# Fitting an antibody to a bacterial DUF2283 protein

A lysine on a loop of the target, a bacterial DUF2283 domain-containing protein, sat among acidic side chains of the starting antibody Fv. All structures and binding outcomes here were computed, and none was tested experimentally.

Target: MQITYDREVDALYIRFLKATVTTREVAEGIAVDYAADGRVAGIEILDANKRLKDLEVLRHVVFEETGPDTSTPT

Starting design: VH: EVQLEESGGGLVTPGGSLRLSCAASGYSISSYEHSWVRQTPEKRLEWVAFIDEDGDFISYPDTVKGRFTISRDDAKNTLYLQMSSLQSEDTAMYYCTREVQRRFAYWGRGTTLTVSS VL: QAVVTQESALTTSPGETVTLTCRSSTGAVVDSNKANWVQEKPDHLFTGLIGAMGKRMAGVPVRFSGSLIGGKAALTITGAQTEDEAIYFCALLYGTHWVFGGGTKLTVL

Predicted structure:
């Protein structure tokens, strides 16, 4: 996963997959890139300073798995 | 200041080869996507090559596929377009342009290729 | 092969609002087409004005705006100025391939 912020255009991009994509604006200033099989390849947030309160949050990413563990063998 | 400077254009005969260079300054080419775009004598713009910021994703239109190769040298901050099997319809002014998430902004001043017998 | 069509020429006056359009032969222009507007001024000076999703590029005057209207990409100049006299190209993305329109010569009298 790659997160990029472009200061010149004030756009945040989250890339999950490099692929040829189709794009859809899903909300004002938020677009989703889809791969050919329908998986999400990336998310773009335009006017990121306006839409996000604090871009410093991107420097402190926490990944945490929550909920029941469904991989338990029986 | 972001600048792109193309060079290496010239006169070649049909079937010939030539390499164009695009020297970038004011930024690192490894942070951006780039394209080569040409303007024909008829004043039409034609996209001819794309390379992503990692150099891993490259694409060409069918009209130049197999004849043109885009590449880059991160240490020299320079992009290249290797052209072979040149034809008269390849005559154009060639521009290097920087993209950010499929947005053009900065273009070079171009270098001219003439393919003539 | 997709064909991108623009008006060949438009004339406006200083202070007027003018809209340039960009049509796709494959159907309505949508977000996936990543519509871009590029300005060419004399001596082959190219500058990107409006990028994908209607984003105005850095340093471009606010009088330039991009949108999708009526199945076309549109470049609107609100309060045209004499320095806006130029050729305007639109570019649409089809998969991984850019296709440029033929360009619109805008005259400001």
């Amino acid at each position: 996963m790659q997160i990029t912020y472009d200061r010149e255009v004030d756009a945040l991009y989250i890339r999950f997959l490099k692929a040829t994509v189709t794009t859809r604006e899903v909300a004002e200033g938020i677009a989703v890139d889809y791969a050919a099989d329908g998986r999400v390849a990336g998310i773009e947030i335009l006017d990121a300073n306006k839409r996000l309160k604090d871009l410093e949050v991107l420097r402190h990413v926490v990944f945490e798995e929550t909920g029941p563990d469904t991989s338990t063998p029986t | 200041e972001v600048q792109l400077e193309e060079s290496g254009g010239g006169l070649v005969t049909p079937g010939g080869s030539l390499r164009l260079s695009c020297a970038a300054s004011g930024y690192s080419i490894s942070s951006y996507e780039h394209s080569w775009v040409r303007q024909t004598p008829e004043k039409r713009l034609e996209w001819v090559a794309f390379i992503d910021e990692d150099g891993d994703f490259i694409s060409y239109p069918d009209t130049v596929k197999g004849r043109f190769t885009i590449s880059r040298d991160d240490a020299k901050n320079t992009l290249y377009l290797q052209m072979s099997s040149l034809q008269s319809e390849d005559t154009a002014m060639y521009y290097c342009t920087r993209e950010v998430q499929r947005r053009f902004a900065y273009w070079g001043r171009g270098t001219t290729l003439t393919v003539s017998s | 092969q997709a064909v991108v069509t623009q008006e060949s020429a438009l004339t406006t006056s200083p202070g007027e609002t003018v809209t340039l359009t960009c049509r796709s032969s494959t159907g309505a222009v949508v977000d996936s087409n990543k519509a871009n507007w590029v300005q060419e001024k004399p001596d082959h000076l190219f500058t990107g004005l409006i990028g994908a999703m209607g984003k105005r590029m850095a340093g471009v005057p606010v009088r330039f705006s991009g949108s999708l209207i009526g199945g076309k990409a549109a470049l609107t100049i609100t309060g045209a100025q004499t320095e806006d006299e130029a050729i305007y190209f639109c570019a649409l993305l089809y998969g991984t391939h850019w296709v440029f329109g033929g360009g619109t010569k805008l005259t400001v009298l």

HC and LC mark the antibody's heavy and light chains, each numbered sequentially. The lysine, target K18, formed salt bridges with HC D52, D54 and D56, while HC E53 paired with target R15 and HC R98 with target E8. Each step was compared with the template, the best design up to that point.

## Step 1: LC A52I

Scored against the target, LC A52I gave a large predicted loss in affinity. This CDR-L2 alanine had made no steady target contact, and with isoleucine the complex could not be modelled reliably, leaving no contacts to explain the loss. The template was unchanged.

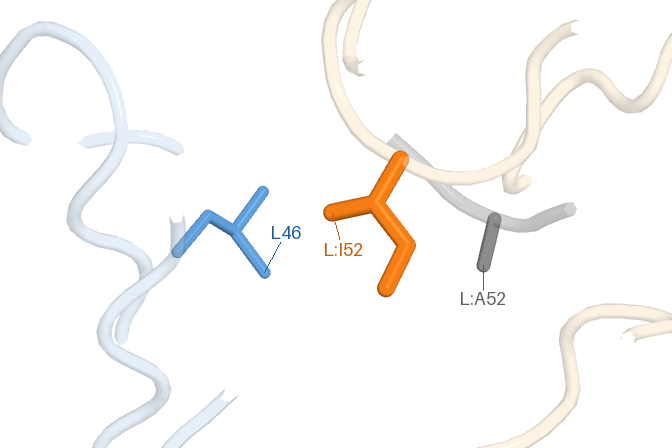
LC A52I beside target L46, with the old side chain gray, the new one orange and target residues blue. In every panel, a dashed line is a polar contact in that particular model; the text counts only contacts that most of the models share.

## Step 2: LC K55F

Our model estimated that LC K55F greatly diminished binding. The CDR-L2 lysine had lain against target V9, hydrogen-bonded to its backbone and paired with target D47. Phenylalanine can make neither polar interaction, which may be why no dependable binding arrangement emerged. Lysine stayed.

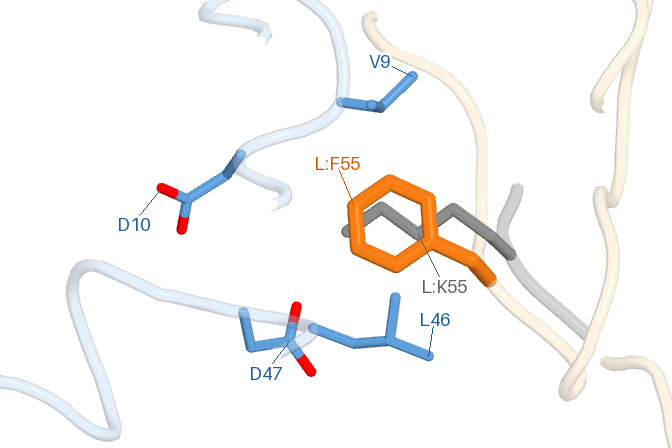
LC K55F with target V9, D10, L46 and D47.

## Step 3: HC E53D + LC K55R + LC T96S

These mutations left predicted binding about as it was. HC D53 kept the bridge to target R15 and added one to K18. LC R55 lost the backbone hydrogen bond but still met target V9 and D47, and reached L46. LC S96 only grazed target T20, where threonine had rested. Conserving the charges probably helped preserve the interface, but the set was not adopted.

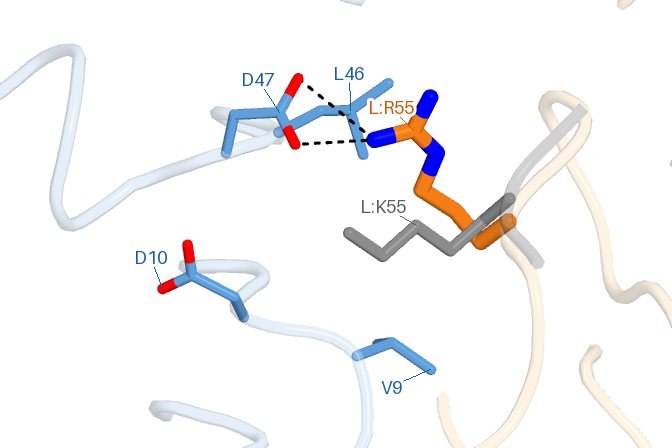
LC K55R with target V9, D10, L46 and D47.

## Step 4: HC F57M

Following HC F57M, the target was expected to be bound better than by the template. The CDR-H2 phenylalanine had only brushed target T20, whereas methionine settled against K18. A flexible nonpolar chain plausibly suited the hydrocarbon stem of that lysine. Although LC A58 lost contact with target E8, this variant became the template.

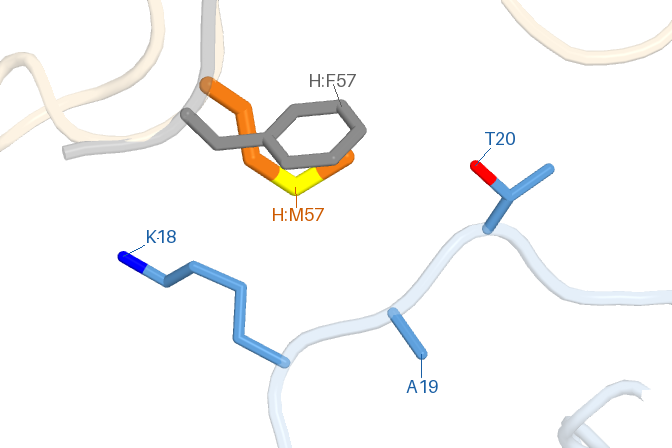
HC F57M with target K18, A19 and T20.

## Step 5: LC K34N

Variant LC K34N showed a steep drop in computed affinity. The CDR-L1 lysine had touched and hydrogen-bonded to target T23 and formed a salt bridge with D33. Shorter, neutral asparagine yielded no trustworthy complex, suggesting that reach or charge mattered here. It was discarded.

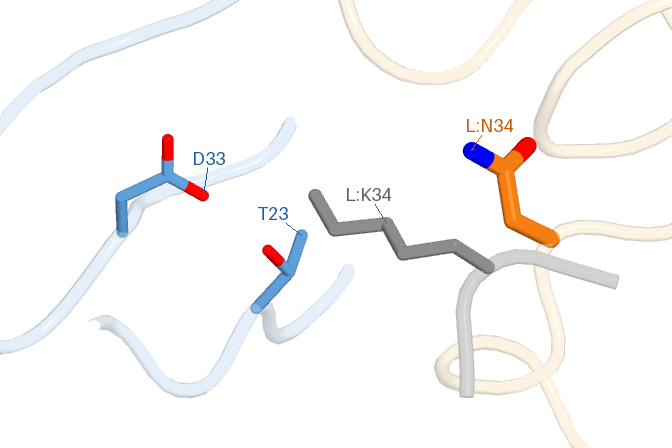
LC K34N with target T23 and D33.

## Step 6: HC Q101M + HC R103M + HC A105T

Our model estimated that these CDR-H3 mutations boosted binding. HC Q101 had contacted only target Y13, while methionine spread across A11, L12, Y13 and E44. HC M103 gave up arginine's bridge to target E44 and lightly touched V9, A11 and L46. HC T105 just reached target V9.

Elsewhere, HC Y32 gained contact with target D6, and LC K34 lost its polar bonds to target T23 and D33. Better coverage of the nonpolar strand surface may have outweighed the losses, though no single mutation could be credited. All three entered the template.

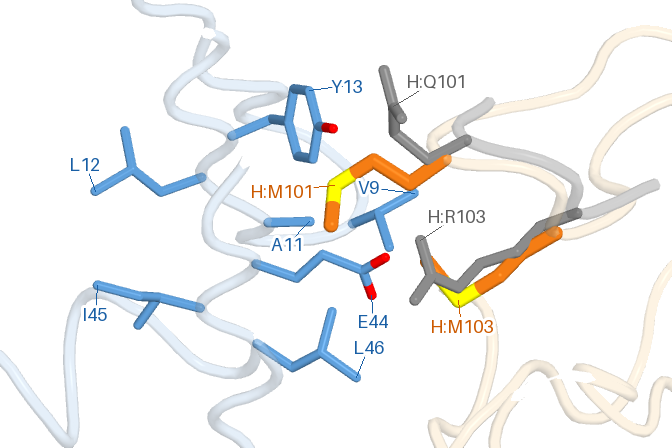
HC Q101M + HC R103M with target V9, A11, L12, Y13, E44 and L46.

## Step 7: HC M101R

HC M101R weakened predicted binding. Arginine gained a hydrogen bond to target Y13 and a salt bridge to D33, but left A11 and L12 and brought its positive charge near R15. Repulsion and lost nonpolar contact apparently cost more than the new bonds returned. Methionine was retained.

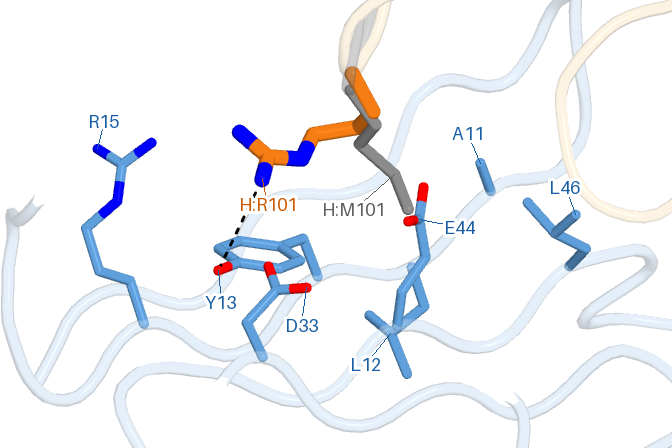
HC M101R with target A11, L12, Y13, R15, D33 and E44.

## Step 8: LC D31F

With LC D31F, the target was predicted to be held less well. The CDR-L1 aspartate had lain against target R24 and E25 and hydrogen-bonded to the E25 backbone, despite the like charge nearby. Phenylalanine removed that repulsion but kept only contact with E25. The hydrogen bond and the fit against R24 were probably worth more, and the template stood.

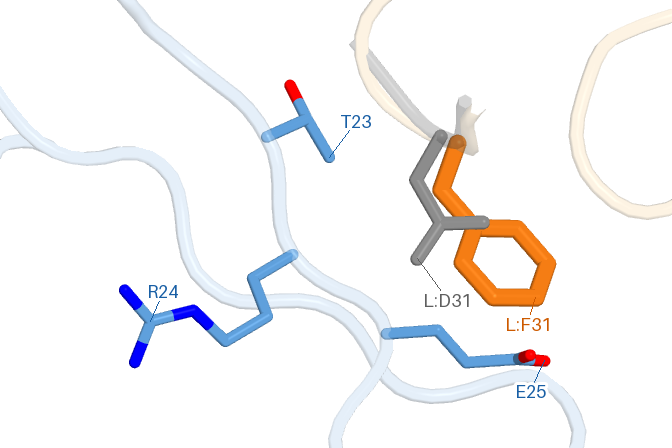
LC D31F with target T23, R24 and E25.

## Step 9: HC M103I + LC M53Y + LC T96A

This variant scored a large loss in predicted affinity. HC I103 sat more firmly against target L46, but LC A96 lost hold of target T20. In CDR-L2, LC M53 had covered target E25, G29, A31 and L46; tyrosine left G29, reached T23 and hydrogen-bonded to E44. The contacts did not single out a cause, and the set was dropped.

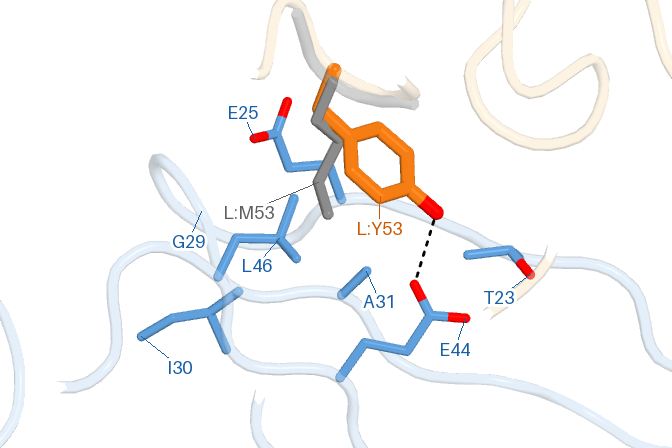
LC M53Y with target T23, E25, G29, A31, E44 and L46.

## Step 10: HC M57I

Our model estimated that HC M57I made little difference to binding. Isoleucine covered target K18 and A19 as methionine had, while HC E53 replaced HC D56 as a salt-bridge partner of K18. Either aliphatic side chain seemed adequate, and methionine remained.

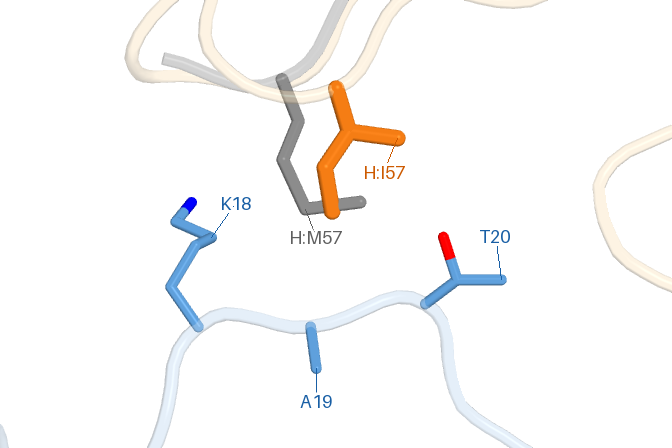
HC M57I with target K18, A19 and T20.

## Step 11: LC S32A

LC S32A left computed binding roughly unchanged. Alanine lost this CDR-L1 serine's contact with target T22 and its side-chain hydrogen bond to T23. The bond between the two backbones survived, so the hydroxyl appeared dispensable. The template kept serine.

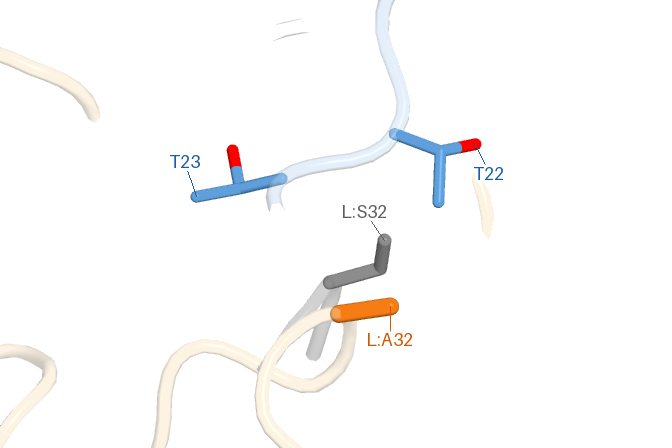
LC S32A with target T22 and T23.

## Step 12: HC D56Y + LC M53Y + LC K55G

After these mutations, the target was expected to be bound far worse. HC Y56 traded a salt bridge for contact with target K18 and A19, which HC M57 then lost. LC Y53 again left target G29, and LC G55 forfeited the bonds to target V9 and D47. The missing salt bridges were plausible causes, but the effects could not be separated. None was kept.

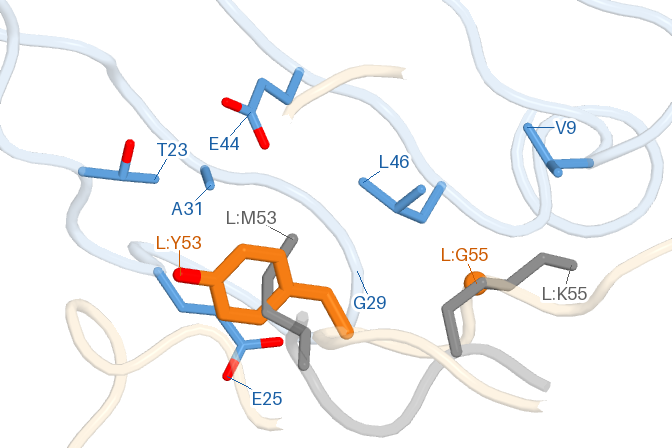
LC M53Y + LC K55G with target V9, T23, E25, G29, A31 and L46.

## Step 13: LC A52I

On the current template, LC A52I brought a predicted gain in affinity. Alanine now grazed target L46, and isoleucine made fuller nonpolar contact. LC K34 regained its bonds to target T23 and D33, although LC S32 loosened its hold on target T22 and T23.

The same mutation had fared very badly in step 1. The intervening HC changes may have made room for it or shifted the binding arrangement, so its value depended on context. This variant became the template.

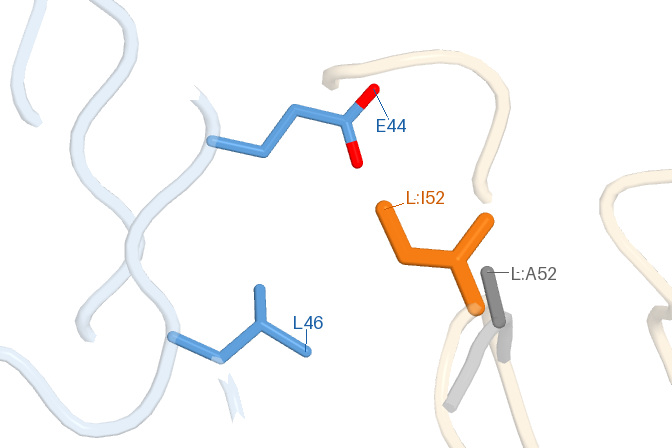
LC A52I with target E44 and L46.

## Step 14: LC A58W

Our model estimated that LC A58W did not appreciably change binding. Like alanine, tryptophan contacted only target E8. Its large ring found no new partner, and it was not adopted.

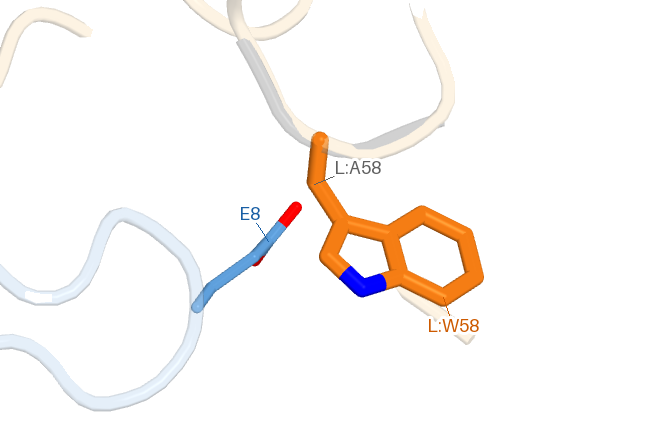
LC A58W with target E8.

## Step 15: HC D52Y + HC Y106E + LC S32N

This combination sharply weakened modelled binding. HC Y52 touched target K18 but could not form a salt bridge. HC E106 lost tyrosine's contact and hydrogen bond with target E8, a fellow acid. LC N32 kept the bond to the target T23 backbone and added contact with T22. The HC mutations were the likelier causes, though neither was tested alone. The template was retained.

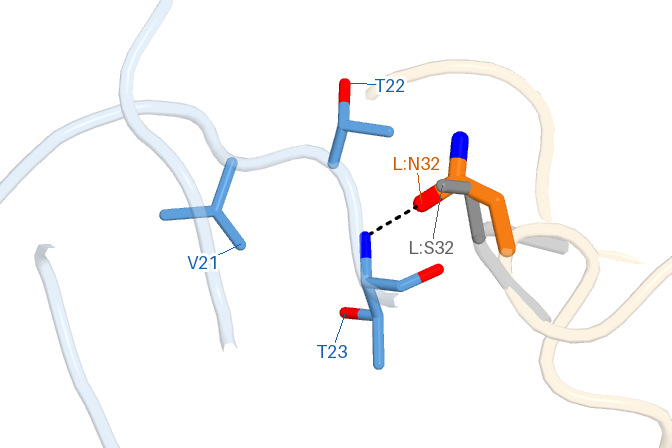
LC S32N with target V21, T22 and T23.

## Step 16: HC D52E + LC M53Q + LC K55V

Following these mutations, the target was predicted to be bound much more weakly. HC E52 switched its salt bridge from target K18 to R15. LC Q53 lost methionine's contacts with target G29, I30 and A31, and LC V55 kept only target L46, losing V9 and D47. Any of these changes could have contributed, and the set was rejected.

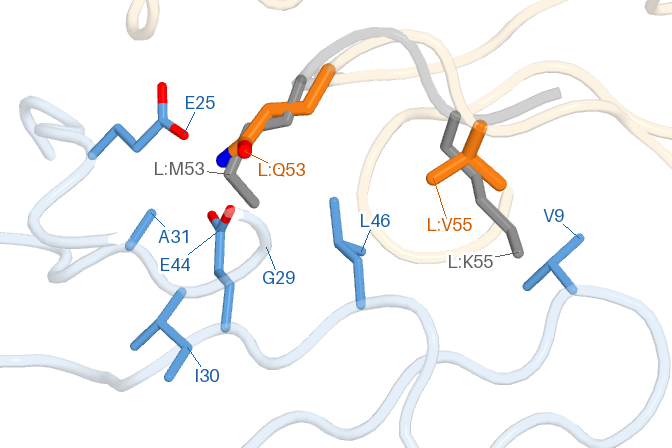
LC M53Q + LC K55V with target V9, E25, G29, I30, A31, L46 and neighbouring E44.

## The resulting design

The best design came from step 13 and carried HC F57M + HC Q101M + HC R103M + HC A105T + LC A52I. Its predicted binding was far better than that of the start, with a confidently modelled interface.

Final design: VH: EVQLEESGGGLVTPGGSLRLSCAASGYSISSYEHSWVRQTPEKRLEWVAFIDEDGDMISYPDTVKGRFTISRDDAKNTLYLQMSSLQSEDTAMYYCTREVMRMFTYWGRGTTLTVSS VL: QAVVTQESALTTSPGETVTLTCRSSTGAVVDSNKANWVQEKPDHLFTGLIGIMGKRMAGVPVRFSGSLIGGKAALTITGAQTEDEAIYFCALLYGTHWVFGGGTKLTVL

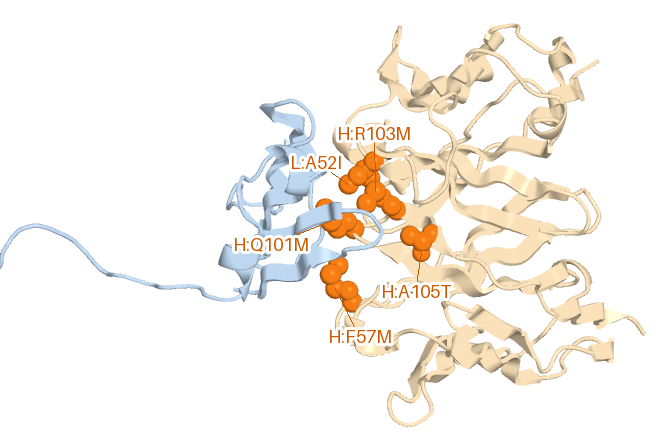
The final complex, with the target pale blue, the binder pale orange and side chains that differ from the start as orange spheres.

## What this target wants from a binder

The predictions favored aliphatic side chains on the target's nonpolar surfaces: methionine or isoleucine at HC 57 against target K18 and A19, methionine at HC 101 across target A11 to Y13, and methionine at LC 53 over target G29 to A31 and L46. Isoleucine at LC 52 helped only after the HC changes.

Around these, the favored designs kept complementary charges: CDR-H2 acids facing target K18 and R15, HC R98 facing target E8, LC K34 facing target D33 and E44, and lysine or possibly arginine at LC 55 facing target D47. Hydrogen bonds ran from LC D31 to the target E25 backbone, and from HC Y32 and Y106 to target D6 and E8.

The predictions argued against removing the charge at LC 34 or LC 55, and against arginine at HC 101 or phenylalanine at LC 31. Replacing HC D52, HC D56, HC Y106 or LC M53 also looked risky, although that evidence came only from combined mutations.